The target was a bacterial DUF3037 domain-containing protein, with this sequence: MPMPDSADQPRPQSHPYEYALIRVVPRVDREEFVNVGVILLCRTLHFLDLRLRVDEARLLALHPGVDLDQVRAHLALIPQVMAGAGPFAGLDRAERFRWVAAPHSTTVQASPIHSGLCQDPVTALEQIFNKMVG

The starting design was an 81-residue minibinder: GEEFRKMMKEFEEELEEVLEELKKNPNKKGSAFRLNIKQQDIYERYYERIKDEDELKELDEKFEKAYLRFMEIMLESERGQ

Structure prediction before any mutation:
């Protein structure tokens, strides 16, 4: 900030957010996983968004027999839920977030929900994605 | 064994019944989500009965296939209301 006396301008507000990591579990019996995405909800800014990136080499390193087509099929469901396909049209952002973060598939799972504060949820999503998914 | 094979047939039949119920009214919000929960409850009942890792892998494979089919029907239903 070029002006130390900008106290007359509104300070950027901190907004609570929640996020979950999206994980692929190549072998459920080994409880090993690769983080492949982040879904983040910021209610006060009407924000729900997702970043996905699948490092297939890491999945194959954990389990050479992983069914990558099945993984892709499961991951493709998430954007459709978020966009309100089918009965999800009747759910709000928080309800869609909670559904994605709940257990449904054994191959694609979500982490526990985490919370934090941000000024910009786009930046928060990018920072979490870069740190946890890479 | 023979007992596990019978168990998997029963499991598949229970999952198929859920899928058939979904097909009757896939666009109805309360019904679709209740059936999604029922599908999860079915999986957990069978999961708790199985201790062998190879048998759990087969359970998981059958469940994941049924789950993907369920979700395809559920998500494609927006045109039908």
């Amino acid at each position: 900030m070029p002006m130390p006396d900008s106290a007359d301008q509104p300070r950027p507000q901190s907004h609570p957010y929640e996020y979950a990591l999206i994980r692929v579990v190549p072998r459920v019996d080994r409880e090993e996983f690769v983080n492949v995405g982040v879904i983040l909800l910021c209610r006060t800014l009407h924000f729900l968004d997702l970043r996905l990136r699948v490092d297939e080499a890491r999945l194959l390193a954990l389990h050479p027999g992983v069914d990558l087509d099945q993984v892709r099929a499961h991951l493709a469901l998430i954007p459709q839920v978020m966009a309100g396909a089918g009965p999800f049209a009747g759910l709000d952002r928080a309800e869609r977030f909670r559904w994605v973060a709940a257990p449904h598939s054994t191959t694609v799972q979500a982490s526990p929900i985490h919370s934090g504060l941000c000024q910009d949820p786009v930046t928060a999503l990018e920072q979490i994605f870069n740190k946890m998914v890479g | 064994g023979e007992e596990f094979r019978k168990m998997m047939k029963e499991f598949e039949e229970e999952l198929e019944e859920v899928l058939e119920e979904l097909k009757k009214n896939p666009n109805k919000k309360g019904s679709a989500f209740r059936l999604n929960i029922k599908q999860q409850d079915i999986y957990e009942r069978y999961y708790e009965r199985i201790k062998d890792e190879d048998e759990l892998k087969e359970l998981d494979e059958k469940f994941e296939k049924a789950y993907l089919r369920f979700m395809e029907i559920m998500l494609e239903s927006e045109r039908g209301q």

The site combined helical surface with loops. On the target, Ala73, His74 and Leu77 lay along one helix, Pro87, Phe88, Leu91 and Trp99 offered nonpolar surface, and the loop from Pro103 to Thr107 presented polar side chains and backbone. The binder faced the site with its second and third helices. All structures and binding effects described here were computed, not observed.

## Variant 1: p.Leu68Lys + p.Glu78Ser

Leu68, on the binder's third helix, rested against the target's Ala73 and His74, while Glu78, in the loop beyond, touched the target's Gly86. When both substitutions were introduced into the starting design, predicted binding was greatly weakened. Lys68 only grazed His74, and Ser78 scarcely reached Gly86. Lost nonpolar packing at position 68 was a plausible cause, although the substitutions were not separated.

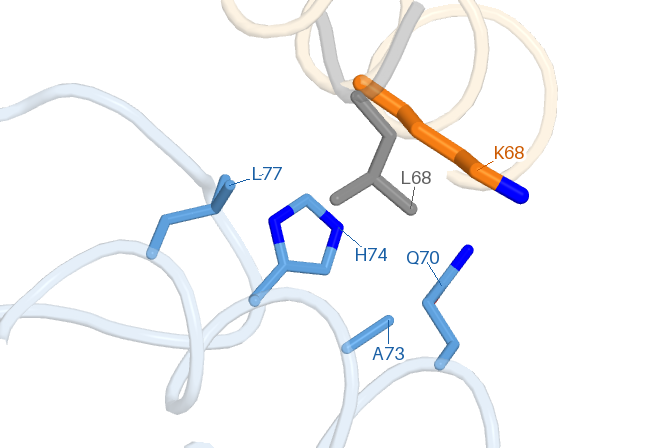
p.Leu68Lys beside the target's Ala73 and His74, with the old side chain gray, the new one orange and target residues blue. Only one of the repeated predictions is pictured each time, with dashes for its possible hydrogen bonds; the text follows the consensus of the predictions, so the two can differ.

## Variant 2: p.Tyr43Asp + p.Leu68Glu

Tyr43, on the binder's second helix, lay against the target's Thr106, and Leu68 against Ala73 and His74. With the running best, still the starting design, as the baseline, the pair sharply lowered predicted affinity. No reliable bound arrangement emerged. Both substitutions put a carboxylate, which is costly to strip of water, where an uncharged side chain had packed.

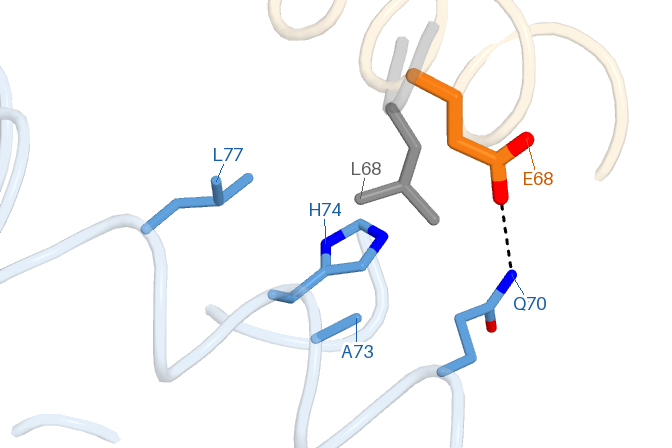
p.Leu68Glu with the target's Gln70, Ala73, His74 and Leu77.

## Variant 3: p.Phe33Ala + p.Glu64Val

The binder's Phe33, on the second helix, contacted the target's Pro87, Phe88, Leu91 and Trp99. Its Glu64, on the third, hydrogen-bonded to His74, Ser105 and Thr106. Against the running best, the pair was predicted to make a much poorer binder, and its placement was uncertain. Losing either the aromatic surface or the hydrogen-bonding carboxylate could have been responsible.

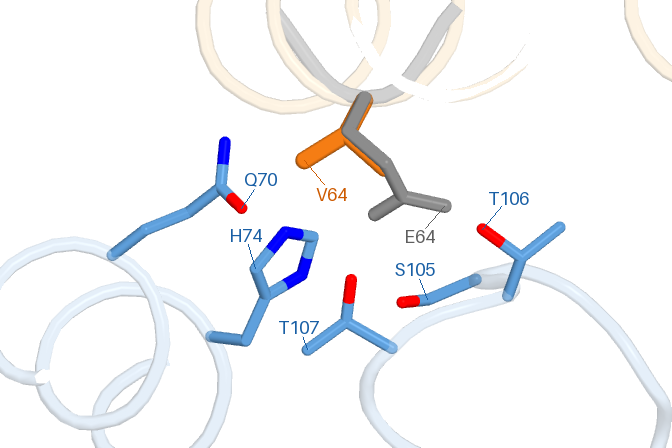
p.Glu64Val, laid onto the earlier design's pose, near the target's His74, Ser105 and Thr106.

## Variant 4: p.Leu68Ser

The binder's Leu68, which covered the target's Ala73 and His74, was changed alone. The binder bearing serine was expected to stick far worse than the running best, and it could not be placed with confidence. This isolated the position: a small polar side chain probably could not cover the target helix as leucine had.

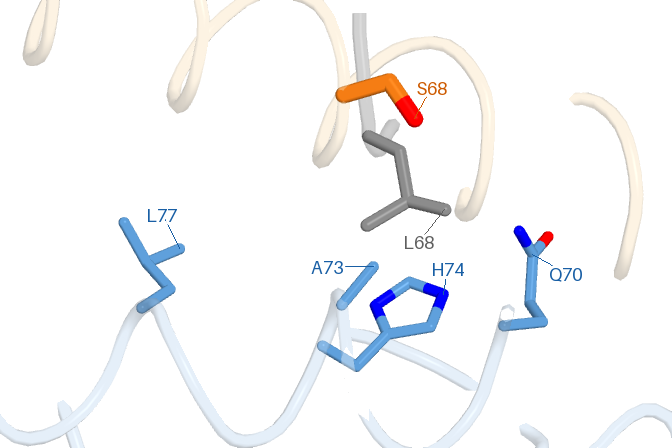
p.Leu68Ser opposite the target's Ala73, His74 and Leu77.

## Variant 5: p.Phe33Glu + p.Glu64Ala

The binder's Phe33 met the target's nonpolar patch around Leu91 and Trp99, and Glu64 bonded to His74, Ser105 and Thr106. When these substitutions entered the running best, computed binding was severely weakened, with no dependable model of the complex. Glutamate seemed ill suited to a nonpolar patch, and alanine offered no side-chain hydrogen bonds, but their shares remained unknown.

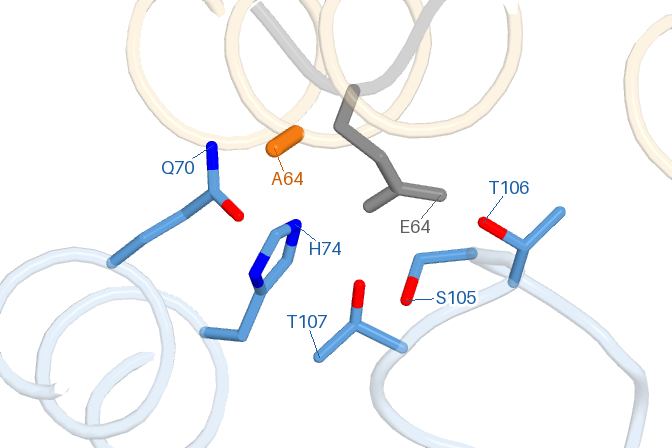
p.Glu64Ala near the target's His74, Ser105, Thr106 and Thr107.

## Variant 6: p.Asn36Val + p.Met74Ile

Asn36, on the binder's second helix, hydrogen-bonded to the target's Trp99 and His104. Met74, on its third, leaned on Pro87 and Phe88. Relative to the running best, the pair greatly lowered modelled affinity and left the binding mode unresolved. Valine could not reproduce the amide's hydrogen bonds, and both new residues were β-branched, a shape that helices generally disfavor.

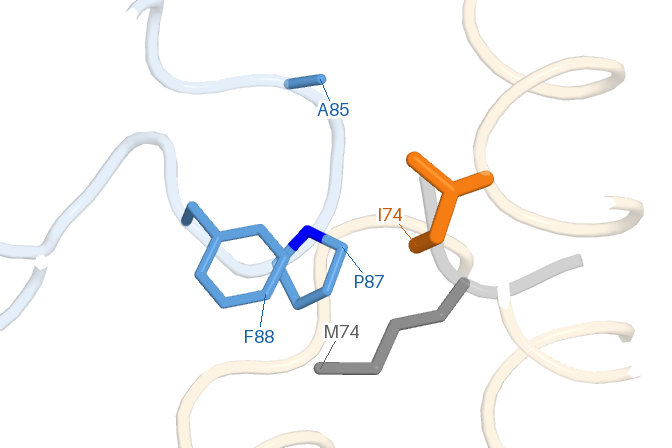
p.Met74Ile beside the target's Ala85, Pro87 and Phe88.

## Variant 7: p.Met74Ile + p.Glu78Lys

The binder's Met74 touched the target's Pro87 and Phe88, and Glu78 touched Gly86. Against the running best, these substitutions were predicted to leave a poorer binder. Ile74 kept methionine's partners, but Lys78 hardly met Gly86, and the binder's Leu75 lost its backbone hydrogen bond to that glycine. The milder decline suggested that p.Asn36Val had contributed to the loss in variant 6.

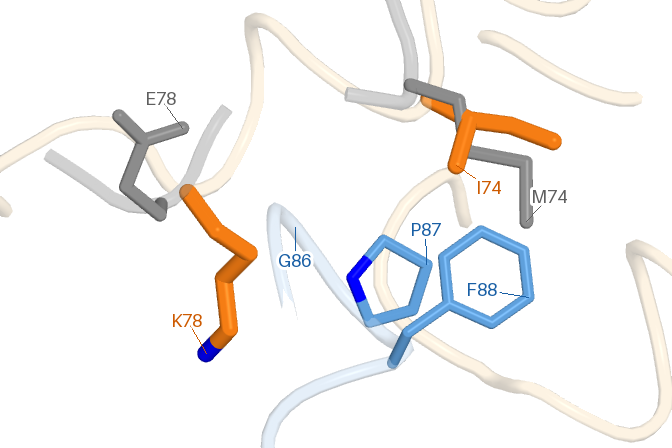
p.Met74Ile and p.Glu78Lys with the target's Gly86, Pro87 and Phe88.

## Variant 8: p.Met71Val

Met71, on the binder's third helix, nestled among the target's Leu77, Phe88 and Trp99. The binder bearing valine was predicted to hold the target far less well than the running best, and no convincing complex was obtained. Nonpolar character alone apparently did not suffice: the hollow probably required methionine's reach and flexibility.

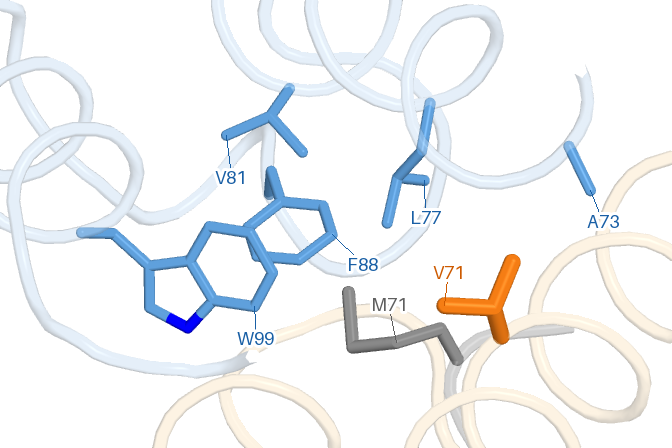
p.Met71Val among the target's Leu77, Val81, Phe88 and Trp99.

## Variant 9: p.Gln40Glu + p.Glu64Met

Gln40, on the binder's second helix, hydrogen-bonded to the backbone of the target's His104, while Glu64 engaged His74, Ser105 and Thr106. When both were replaced in the running best, predicted binding fell steeply and the binder's position became uncertain. Position 40 had lost its side-chain hydrogen-bond donor and position 64 its carboxylate, either of which might have released the target loop.

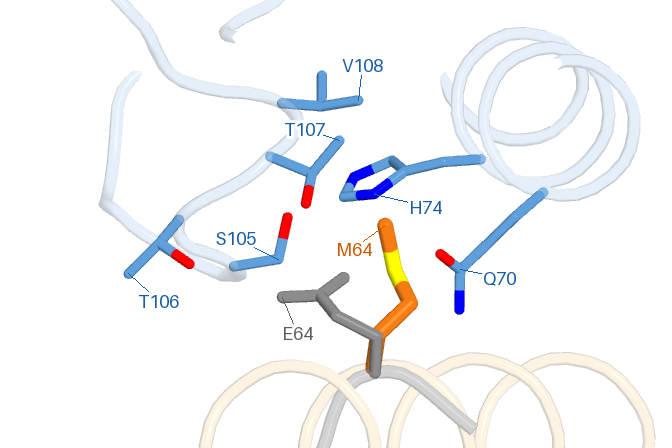
p.Glu64Met near the target's His74 and Ser105 to Val108.

## Variant 10: p.Glu64Asp

The binder's Glu64 bridged the target's His74 and the loop at Ser105 and Thr106. With the running best as the baseline, shortening it to aspartate raised predicted affinity. Asp64 hydrogen-bonded to Thr106 and to the backbone of Thr106 and Thr107, and its own backbone bonded to His74. The binder's Phe63 also gained contact with Ser105 and Thr106, although Phe33 left Pro87 and Phe88. The shorter acid probably let the loop sit closer. This variant became the running best.

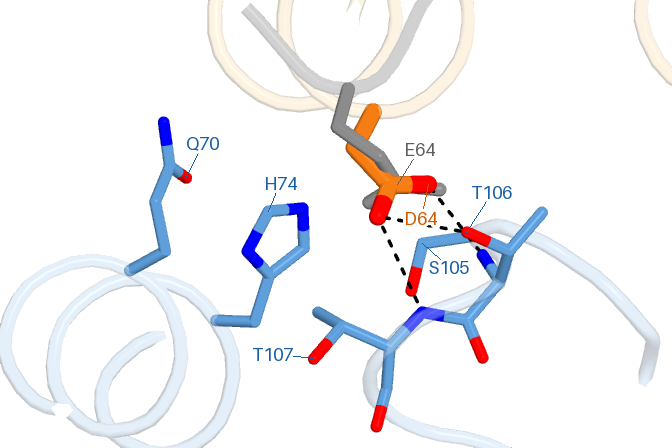
p.Glu64Asp with the target's His74, Ser105, Thr106 and Thr107.

## Variant 11: p.Phe33His + p.Tyr43Phe

The binder's Phe33 now lay on the target's Leu91 and Trp99, and Tyr43 on Thr106. Against the running best, the pair was predicted to give a poorer binder. His33 lost Trp99 and merely brushed Leu91, whereas Phe43 kept Thr106 and added Pro103. The smaller, more polar ring at position 33 was therefore the likelier cause, though it was not tested alone.

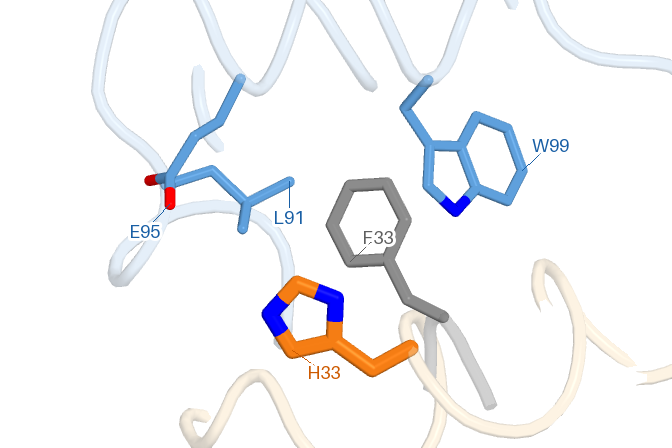
p.Phe33His beside the target's Leu91, Glu95 and Trp99.

## Variant 12: p.Asn27Gln + p.Leu68His

Asn27, in a binder loop, skimmed the target's Pro87, while Leu68 now contacted Ala73, His74 and Leu77. The binder bearing both substitutions was expected to stick about as well as the running best. Gln27 settled against Pro87, and His68 retained only Ala73. A gain may have offset a loss, or histidine's ring may have supplied enough neutral bulk. Neither substitution was kept.

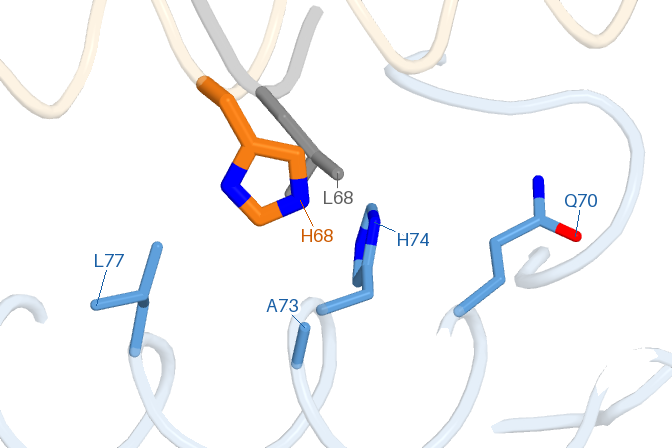
p.Leu68His opposite the target's Ala73, His74 and Leu77.

## Variant 13: p.Phe63Tyr

Phe63, on the binder's third helix, lay along the target's His104, Ser105 and Thr106. When tyrosine was introduced, predicted binding was essentially unchanged. Tyr63 hydrogen-bonded to the His104 backbone, while elsewhere the binder's Lys29 lost its salt bridge to the target's Glu95. The new bond may only have repaid the cost of desolvating the hydroxyl. Phe63 was retained.

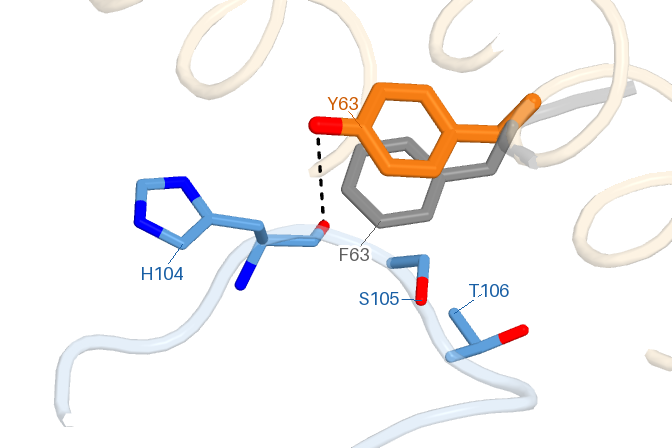
p.Phe63Tyr along the target's His104, Ser105 and Thr106.

## Variant 14: p.Asp60Asn

Asp60, on the binder's third helix, touched the target's Thr106. Measured against the running best in the model, asparagine sharply lowered affinity, and no trustworthy placement was found. The lone Thr106 contact did not explain so large an effect from a side chain of nearly the same shape.

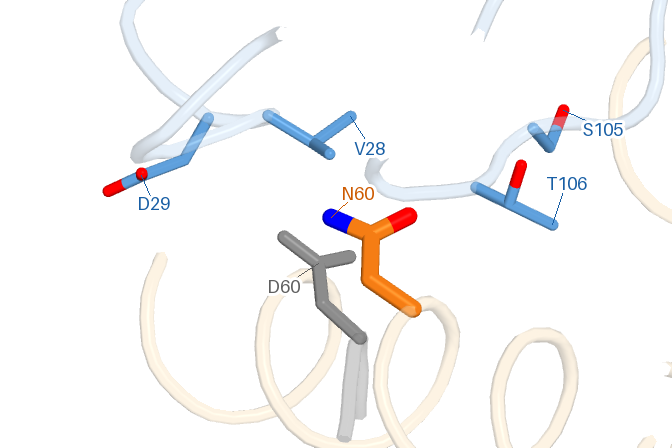
p.Asp60Asn near the target's Val28, Asp29, Ser105 and Thr106.

## Variant 15: p.Ile42Leu + p.Asp60Tyr

Ile42, on the binder's second helix, made no persistent target contact, and Asp60 touched the target's Thr106. Against the running best, the pair was predicted to make a better binder. Tyr60 kept Thr106 and reached the target's Val28, while Leu42 stayed clear of the interface. The ring may have added nonpolar packing, and leucine may have steadied the helix. Both were carried forward.

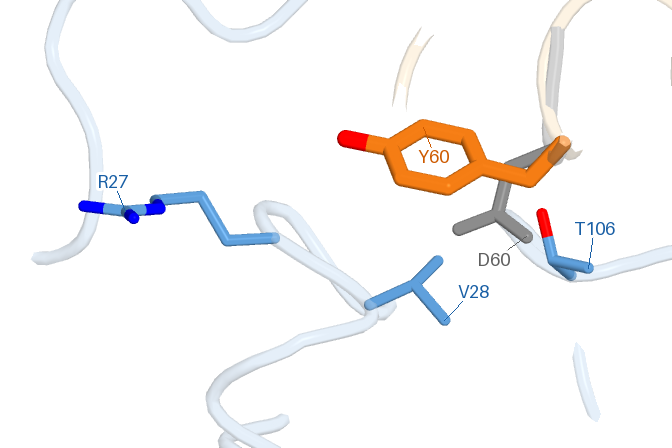
p.Asp60Tyr with the target's Arg27, Val28 and Thr106.

## Variant 16: p.Lys29Ala + p.Tyr60Asn

Lys29, on the binder's second helix, touched the target's Leu91 and formed a salt bridge with Glu95. Tyr60 contacted Val28 and Thr106. The binder bearing both substitutions was predicted to stick better than the running best. Ala29 and the neighboring Lys28 now met the target's Pro87, and Asn60 kept only Thr106. Trimming Lys29 may have let that end of the helix settle against the proline, but neither substitution was isolated. Asn60 had fared very poorly in variant 14, so its effect apparently depended on the surrounding sequence. Both were kept.

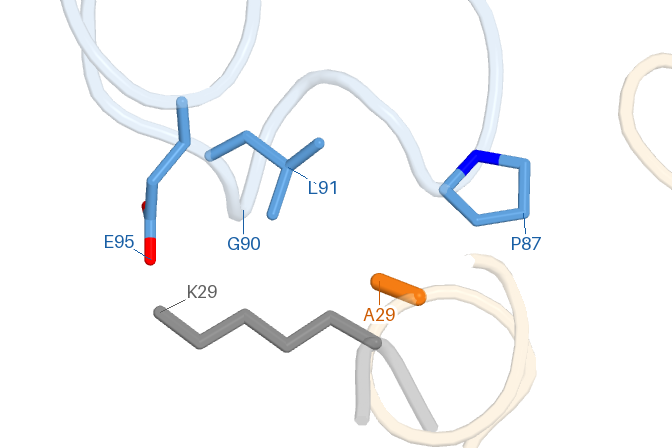
p.Lys29Ala near the target's Pro87, Gly90, Leu91 and Glu95.

## The resulting design

The best design overall was variant 16, which carried p.Lys29Ala + p.Ile42Leu + p.Asp60Asn + p.Glu64Asp relative to the start. It was predicted to bind far better than the starting design, through a confidently modelled interface.

Its sequence was: GEEFRKMMKEFEEELEEVLEELKKNPNKAGSAFRLNIKQQDLYERYYERIKDEDELKELNEKFDKAYLRFMEIMLESERGQ

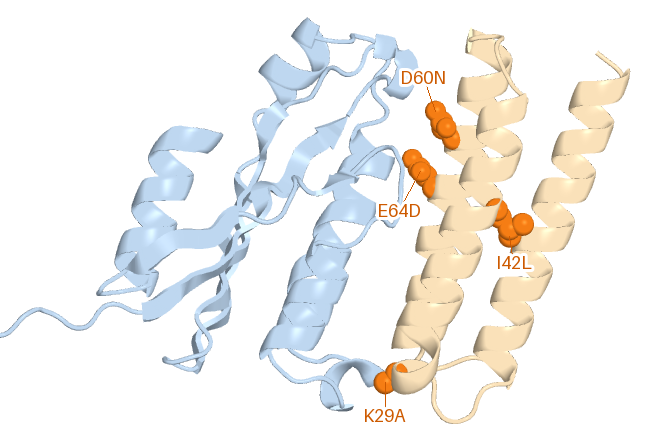
The whole final complex, with the target pale blue, the binder pale orange and the side chains that differ from the start as orange spheres.

The predictions favored a nonpolar core beside a hydrogen-bonded loop. In the core, the binder's Met71 reached the target's Leu77, Phe88 and Trp99, and Leu68 covered Ala73 and His74. Paired substitutions also pointed to phenylalanine at position 33, against Leu91 and Trp99. At the target's Pro103 to Thr107 loop, the clearest preference was for a short acid at binder position 64, supported by the amides of Asn36 and Gln40 and by aromatic rings at 43 and 63. Alanine at 29 suited the final context, where the Glu95 salt bridge proved dispensable, while position 60 followed no simple rule.

The predictions argued most directly against valine at binder position 71 and serine at 68. From paired substitutions, and so less certainly, they also disfavored a charge at 68, a small or polar residue at 33, a nonpolar residue at 36 or 64, and an acid at 40 or 43.